# Antibody mutations at the interface with a DUF3252 protein

The target is a DUF3252 domain-containing protein from Cyanophyceae.

Target sequence: MNTTPTPTLLEALPPIYPGVAVRVINPNDTYYCFEGQVQRVTDNHAAVLFEGGNWDKLVTFRLTELEVVDKSRP

Starting Fv, with heavy (HC) and light (LC) chains each numbered sequentially: VH: EVQLVESGAEVKKPGSSVKVSCKASGGSFRKSAFSWVRQAPGQGLEWMGRIYPRNGDTRYAQKFQGRVTITADESTSTAYMELSSLRSEDTAVYYCARGNLGMPAHGLYYWGQGTTVTVSS VL: QSALTQPASVSGSLGQSVTISCTGTSSDVRGYDDVSWYQQHPGKAPNLMIYDTSRRSGVSNRFSGSKSGNTASLTISGLQAEDEADYYCSSLANGNRWVFGGGTKLTVL

Folding the sequences together gives this model.
């Protein structure tokens, strides 16, 4: 059962899964605009490890608070 | 090596505006956050706001909302802070400071030398 | 929202240790895991010393950061005369805004 035929509106966003780079897009969040790597996903949340942090410092976000980062640009 | 060089000292009259520049060298200008922090004589540090040059997003401390405008020019690697409707209590040293992206909340790694702004009648 | 409280001053003798506290609220922050510490000598710009509990590269191991609950602490061991300075904590708060504590003057006796 899929679906959303409006890829332009959502940009056909790829799924968020472990290893994907993401950016925090909730403007009220402490970490707004920061980028990190997804470590695990449960239901509608992802645990994100920010670059340069220690591995035991994971921050959890709703998937709707994240967008996948395009690493093709410098 | 990352360096931040600010514009020179300014003497201003009450009610006028000041615009301080911060020229960045080294590192990636687009991948940084640039903050402005001021310090009145004998007082503590006071964060005014920041810009993220990659998308132009700005955040201001509530105290300065409506009087401060922070901008960035990627082509010259320069950040700017403009403070309007100056009063004598705006007399301070104004620092630009640069955060290291990808390390959230790791603080402001690089600081300019500070720009003294004196507001007097 | 978040306000960071520091003692106005602390003192310690040469060779001793001192601890500077930084206490705030966490109502809109994911804890105080991201407190940074700055040293400022008179007439100079602040210098980042500690971010979270890690030392910035080149900072003496006499400086250490720790945290418990909503309090972060800066400990300076083996006090030396050049440690006499102002110390500020800071934290990133909701909406991606920085907050500074009021500062602590360290006097080395």
């Amino acid at each position: 059962m899929n679906t959303t035929p409006t890829p332009t509106l959502l940009e056909a966003l790829p799924p968020i899964y472990p290893g994907v780079a993401v950016r925090v897009i909730n403007p009220n969040d402490t970490y707004y605009c920061f980028e990190g790597q997804v470590q695990r996903v449960t239901d509608n949340h992802a645990a994100v490890l920010f670059e340069g942090g220690n591995w035991d410092k994971l921050v959890t976000f709703r998937l709707t608070e994240l967008e996948v980062v395009d690493k093709s640009r410098p | 090596e990352v360096q931040l060089v600010e514009s020179g000292a300014e003497v201003k009259k009450p009610g006028s505006s000041v615009k301080v520049s911060c020229k960045a060298s080294g590192g990636s200008f687009r991948k940084s956050a640039f903050s402005w922090v001021r310090q009145a004589p004998g007082q503590g540090l006071e964060w005014m706001g920041r810009i993220y040059p990659r998308n132009g997003d700005t955040r201001y401390a509530q105290k300065f909302q409506g009087r401060v405008t922070i901008t960035a020019d990627e082509s010259t690697s320069t950040a700017y802070m403009e403070l309007s409707s100056l009063r004598s209590e705006d007399t301070a040293v104004y620092y630009c400071a640069r955060g290291n992206l990808g390390m959230p909340a790791h603080g402001l790694y690089y600081w300019g030398q500070g720009t003294t702004v004196t507001v007097s009648s | 929202q978040s306000a960071l409280t520091q003692p106005a001053s602390v003192s310690g003798s040469l060779g001793q240790s001192v601890t500077i506290s930084c206490t705030g609220t966490s109502s809109d922050v994911r804890g105080y895991d991201d407190v940074s510490w700055y040293q400022q000598h008179p007439g100079k710009a602040p210098n980042l010393m500690i971010y979270d509990t890690s030392r910035r590269s080149g900072v003496s191991n006499r400086f250490s950061g720790s945290k418990s609950g909503n309090t972060a602490s800066l400990t300076i061991s083996g006090l030396q005369a050049e440690d006499e300075a102002d110390y500020y904590c800071s934290s990133l708060a909701n909406g991606n805004r920085w907050v500074f504590g009021g500062g602590t003057k360290l006097t080395v006796l």

All structures and binding effects are computed, and none has been tested experimentally.

## Loops around target Y31 and Y32

The first mutant changes R to D at HC position 59 and N to D at LC position 94. HC R59 lies against target P27 and Y32 and hydrogen-bonds to the P27 backbone, while LC N94 hydrogen-bonds to target T30. Predicted binding is weaker, and no reliable pose emerges. Added negative charge may be unwelcome near target D29.

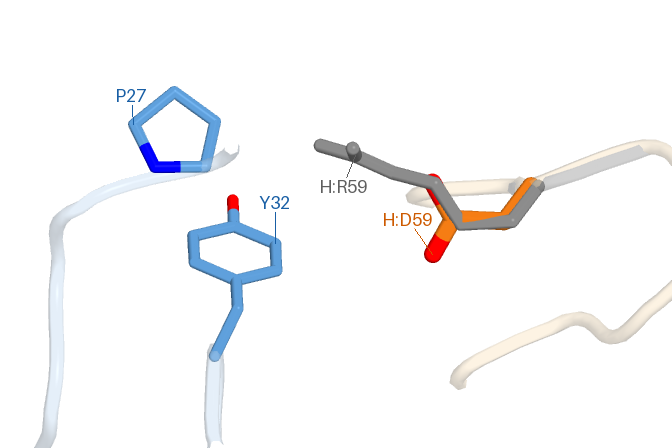
R (gray) to D (orange) at HC position 59, overlaid on the earlier pose, with target P27 and Y32 in blue. The close-ups each come from a single predicted structure, whose polar contacts are dashed; the text follows the consensus of the predictions, so the two can differ.

The next combines L to R at HC position 101 with V to L, R to N and G to D at LC positions 29, 30 and 95. HC L101 grazes target F34, LC V29 has no stable contact, LC R30 salt-bridges target D29 and touches Y31, and LC G95 makes backbone hydrogen bonds with target N28 and D29. Computed binding goes down. The pose is uncertain, but target D29 plausibly loses a positive partner and gains a repelling one.

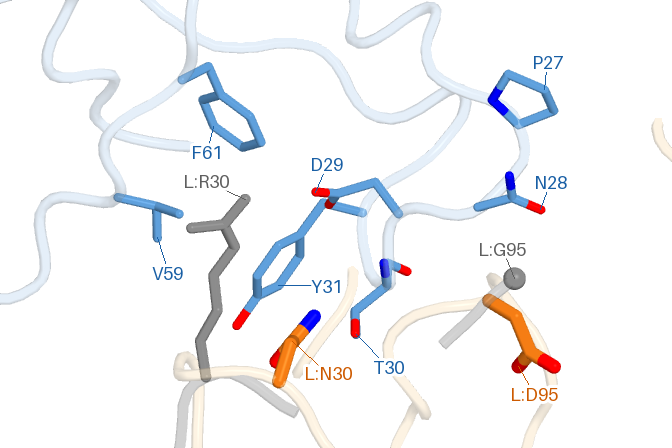
R to N at LC position 30 and G to D at 95, on the earlier pose near target N28, D29 and Y31.

R to E at HC position 59, beside target P27 and Y32, is paired with L to F at HC position 101, near target F34. Predicted affinity is lower, with no dependable pose. Glutamate cannot donate arginine's hydrogen bond, which may contribute.

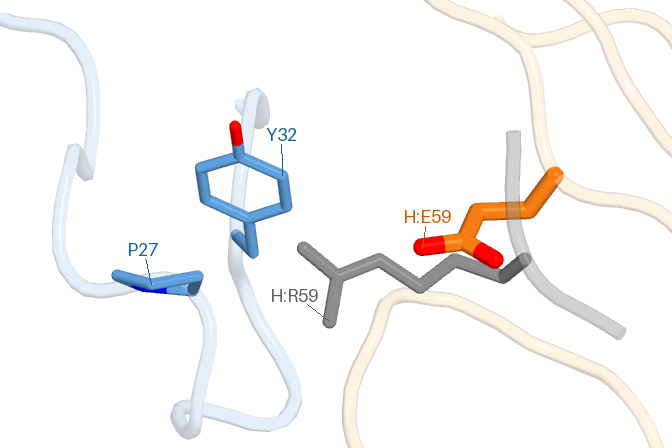
R to E at HC position 59, with target P27 and Y32.

A single mutation, L to Y at LC position 92, replaces a CDR-L3 leucine resting on target T30 and F34. This mutant is expected to be a weaker binder. Its contacts are unresolved, but the larger ring may not fit the space.

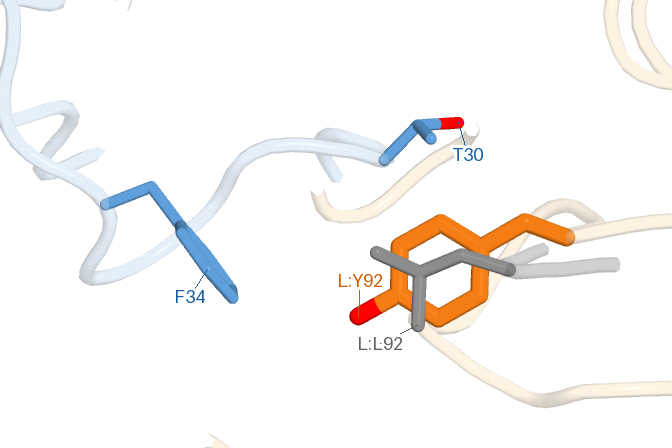
L to Y at LC position 92, with target T30 and F34.

R to N at HC position 59, the neighbor of target P27 and Y32, accompanies D to S at LC position 34, where aspartate hydrogen-bonds to target Y31 and salt-bridges K57. The mutant is inferior by the score and cannot be placed reliably. Both shorter, neutral side chains may lose their partners. The starting design remains the running best.

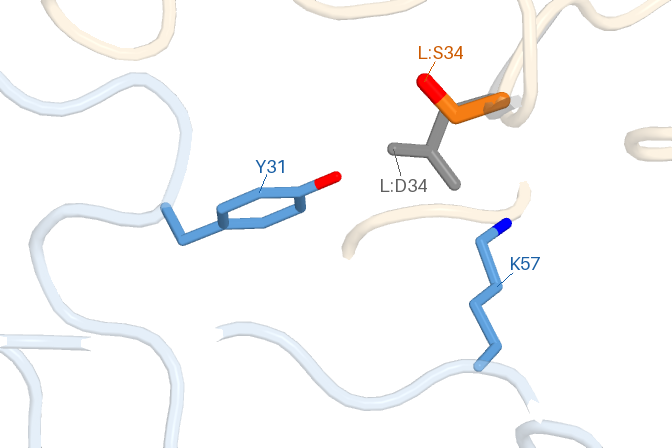
D to S at LC position 34, on the earlier pose near target Y31 and K57.

## CDR-H3 and its neighboring loops

In CDR-H3, P to Y at HC position 104 joins H to L at HC position 106. The proline sits against target Y31, F34 and F50, whereas the histidine only brushes target G52. Predicted binding is stronger, and this becomes the running best. In a shifted pose, HC Y104 contacts target F34 and W55, and HC L106 touches target W55 and hydrogen-bonds through its backbone to N54. HC Y52 and D57 lose target C33 and Y32, respectively. Covering the tryptophan may outweigh those losses, although neither mutation is isolated.

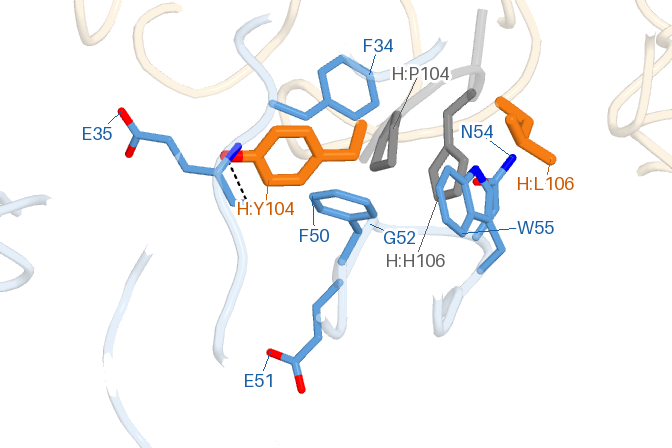
P to Y at HC position 104 and H to L at 106, with target F34, F50, N54 and W55.

On this background come V to T at LC position 29, which grazes target N28, and L to Q at LC position 92, which contacts target T30, Y31 and F34. Predicted affinity is much lower, and the pose is unresolved. Together with the tyrosine result, this suggests that LC position 92 suits a medium-sized nonpolar side chain.

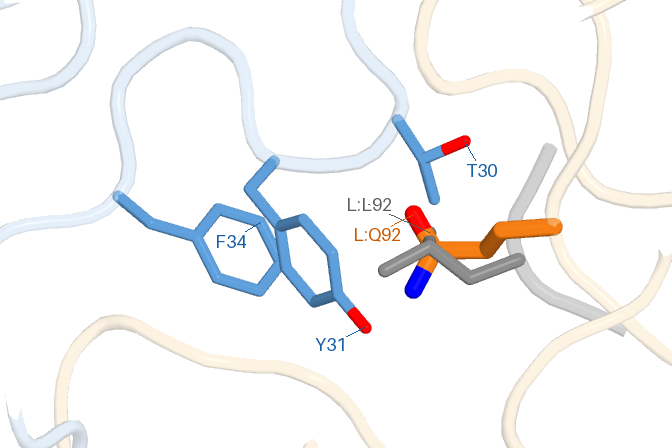
L to Q at LC position 92, with target T30, Y31 and F34.

Another mutant carries L to Y at HC position 101 and V to H, R to G and L to S at LC positions 29, 30 and 92. HC L101 shares a backbone hydrogen bond with target G53, LC V29 skims target N28, and LC L92 meets target T30, Y31 and F34. LC R30 salt-bridges target D29, bonds to the T60 backbone and lies across Y31, V59 and F61. Computed binding goes down sharply. No trustworthy pose results, but losing the LC arginine and leucine probably removes substantial packing.

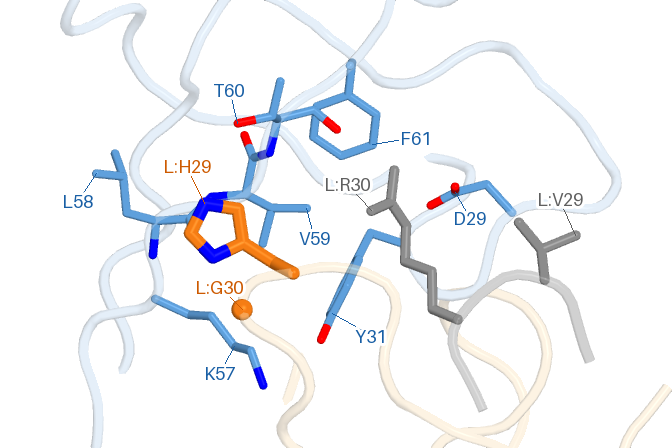
R to G at LC position 30 and V to H at 29, on the earlier pose near target D29, Y31, V59 and F61.

L to D and M to N at HC positions 101 and 103 come with R to E and N to G at LC positions 30 and 96. HC L101 bonds to target G53, HC M103 covers target C33 and F34, LC R30 pairs with target D29, and LC N96 bonds to the target backbone at T30 and Y32. Predicted binding is far weaker, without a settled pose. Charge reversal beside target D29 and lost hydrophobic contact are both plausible causes.

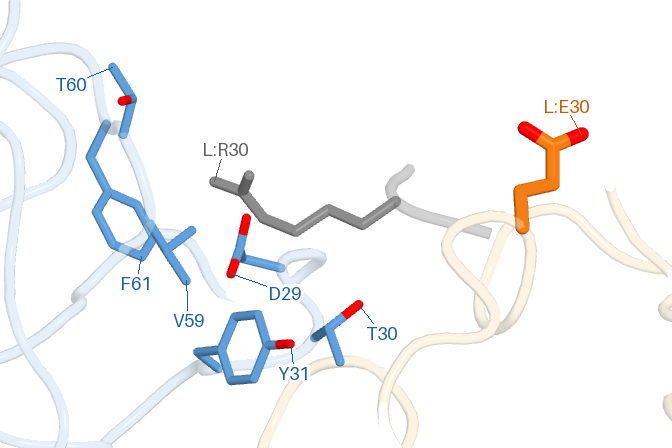
R to E at LC position 30, on the earlier pose near target D29, Y31 and T60.

R to F at HC position 54 is combined with L to S at HC position 106. The arginine hydrogen-bonds to the backbone of target P74, and the leucine leans on target W55. The mutant is inferior by the score. Its geometry is uncertain, though phenylalanine cannot make that bond and serine probably covers less of the tryptophan.

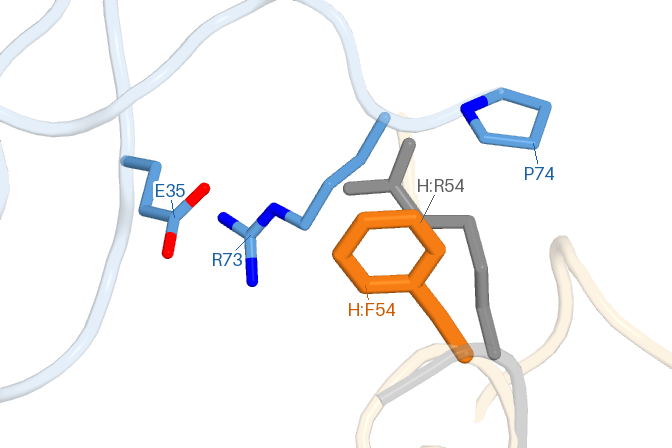
R to F at HC position 54, on the earlier pose near target E35, R73 and P74.

Next are R to S, Y to F and Y to E at HC positions 59, 104 and 109, plus N to L at LC position 94. HC R59 touches target Y32, HC Y104 meets target F34 and W55, HC Y109 hydrogen-bonds to target N54, and LC N94 skims target N28 to T30. Predicted affinity is lower. With no reliable pose, the contacts do not identify a cause.

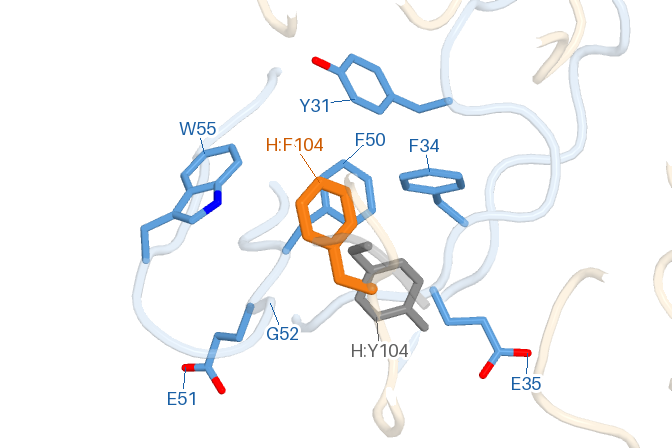
Y to F at HC position 104, with target Y31, F34, F50 and W55.

Y to F and L to H at HC positions 104 and 106 are joined by A to H and N to Q at LC positions 93 and 96. Both original HC residues contact target W55, LC A93 grazes target T30, and LC N96 bonds to the target backbone at T30 and Y32. A much weaker binder is expected, and its placement is unclear. Loss of the leucine or crowding in CDR-L3 could be responsible.

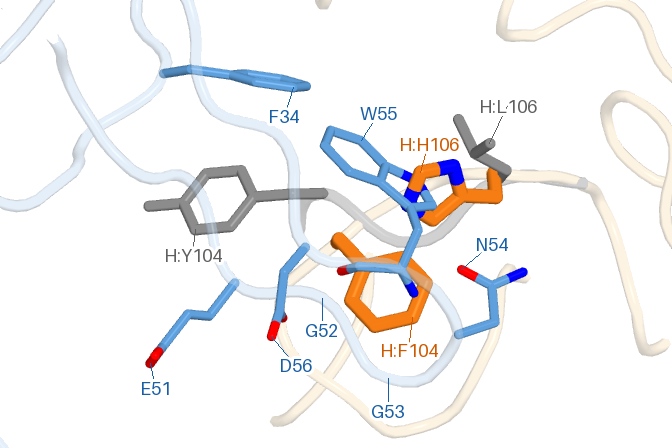
Y to F at HC position 104 and L to H at 106, on the earlier pose near target F34, N54 and W55.

## The surface around target W55 and K57

G to N and Y to P at HC positions 102 and 104 are combined with D to L and S to R at LC positions 34 and 54. HC G102 and LC S54 lack stable contacts, HC Y104 touches target F34 and W55, and LC D34 bonds to target Y31 and K57. Predicted binding is far stronger, making this the running best. The pose shifts, with HC P104 nestled among target Y31, F34, F50 and W55, and HC N102 brushing target E35, F50 and E51. LC L34 rests on target Y31 and K57, while LC R54 lies against target W55 and bonds to the N54 backbone. Fuller coverage of the aromatic surface may explain the gain, but no single mutation can be credited.

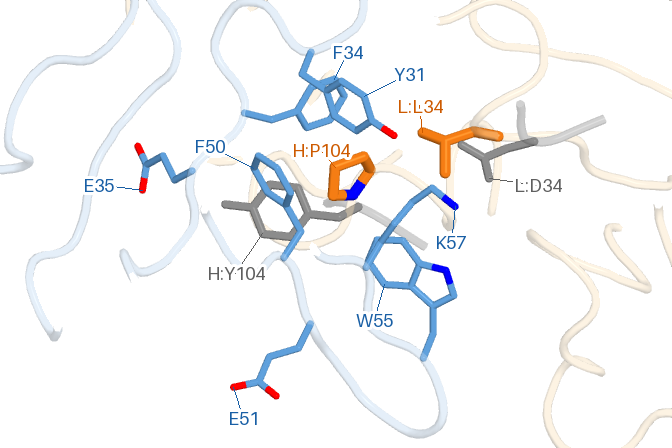
Y to P at HC position 104 and D to L at LC position 34, with target Y31, F34, F50, W55 and K57.

D to F at LC position 33 accompanies L to D at LC position 34. Both outgoing residues touch target Y31 and K57, and the aspartate also hydrogen-bonds to that tyrosine. Computed binding is essentially unchanged, so the running best stays. LC F33 makes no lasting contact, but LC D34 recovers its hydrogen bond to target Y31 and salt bridge with K57. One aspartate may compensate for the other.

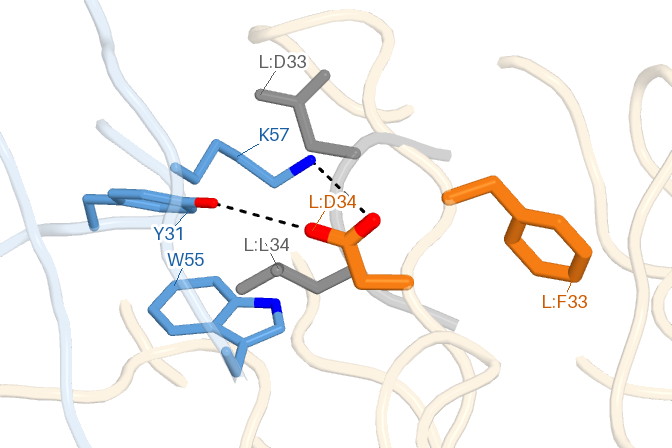
D to F at LC position 33 and L to D at 34, with target Y31, W55 and K57.

Another LC mutant has R to W at position 30, L to E at 34, R to H at 54 and R to L at 55. LC R30 pairs with target D29, LC L34 touches target Y31 and K57, and LC R54 and R55 hydrogen-bond to target N54. Predicted affinity is far lower. LC W30 and L55 are disengaged, LC E34 bonds to target Y31, LC H54 touches target N54 and W55, and LC D52 loses its salt bridge to target K57. The lost salt bridges and hydrogen bonds probably account for much of the drop.

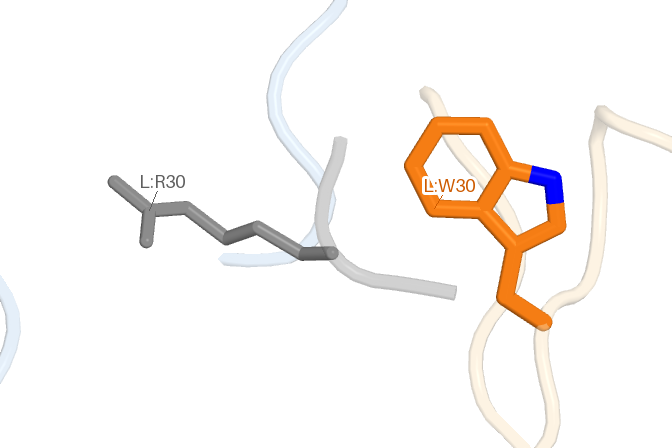
R to W at LC position 30, with the old binder overlaid on the new pose and no target residue near enough to draw.

L to D at HC position 101 is paired with L to G at LC position 34. HC L101 now shares a backbone hydrogen bond with target E35, and LC L34 contacts target Y31 and K57. Computed binding goes down steeply, leaving no credible pose. Glycine may leave a gap, and aspartate may repel target E35.

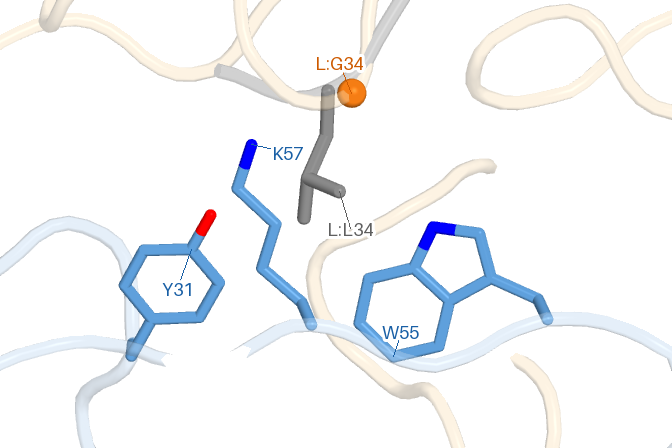
L to G at LC position 34, with target Y31, W55 and K57.

A to G at HC position 105 removes the methyl group of a residue touching target W55. Predicted affinity is higher, and the mutation is kept. In a shifted pose, HC G105 only skims target T30 and F34, but HC N102 gains a backbone hydrogen bond with target E35, HC M103 reaches target F34 and HC P104 reaches target C33. LC D33 and L34 no longer rest on target K57. Glycine probably helps indirectly, by letting the loop settle differently.

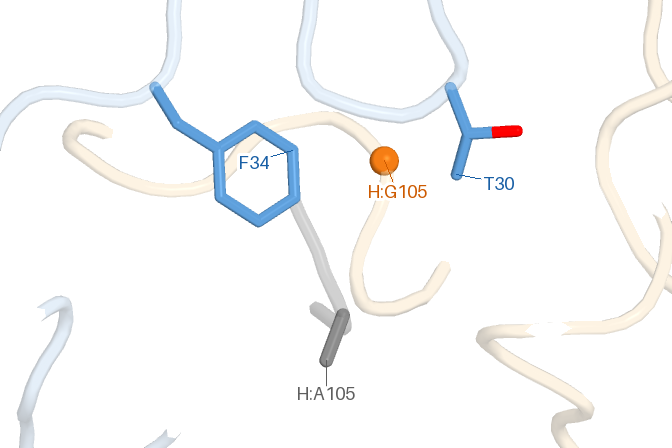
A to G at HC position 105, with the old binder overlaid on the new pose near target T30 and F34.

## The interface as a whole

The best design carries HC N102, G105 and L106 with LC L34 and R54. Its interface is modeled with confidence, and its predicted binding is far stronger than that of the starting design.

Final sequence: VH: EVQLVESGAEVKKPGSSVKVSCKASGGSFRKSAFSWVRQAPGQGLEWMGRIYPRNGDTRYAQKFQGRVTITADESTSTAYMELSSLRSEDTAVYYCARGNLNMPGLGLYYWGQGTTVTVSS VL: QSALTQPASVSGSLGQSVTISCTGTSSDVRGYDLVSWYQQHPGKAPNLMIYDTRRRSGVSNRFSGSKSGNTASLTISGLQAEDEADYYCSSLANGNRWVFGGGTKLTVL

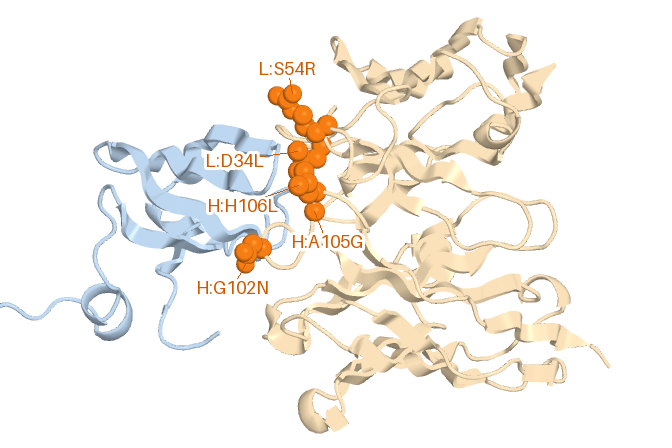
The final complex, with the target pale blue, the binder pale orange and side chains that differ from the start as orange spheres.

The predictions favor covering target Y31, F34 and W55 with nonpolar side chains, here HC M103, P104 and L106 and LC L34, with LC R54 also lying against the tryptophan. Single mutations support glycine over alanine at HC position 105 and leucine over tyrosine at LC position 92. The other preferences are inferred from combined mutations and modeled contacts.

Around this core, the models favor complementary charges: arginine at LC position 30 for target D29, and aspartate at LC position 52 for target K57. Short polar side chains supply hydrogen bonds, from LC D33 to target Y31 and from LC N96 to the backbone of target D29. LC position 34 accommodates leucine, or aspartate when paired with LC F33.

The predictions argue against replacing LC R30, LC L92 or HC R59, shrinking LC position 34 to serine or glycine, putting a polar residue at HC position 106, and adding acidic side chains near target D29 or E35.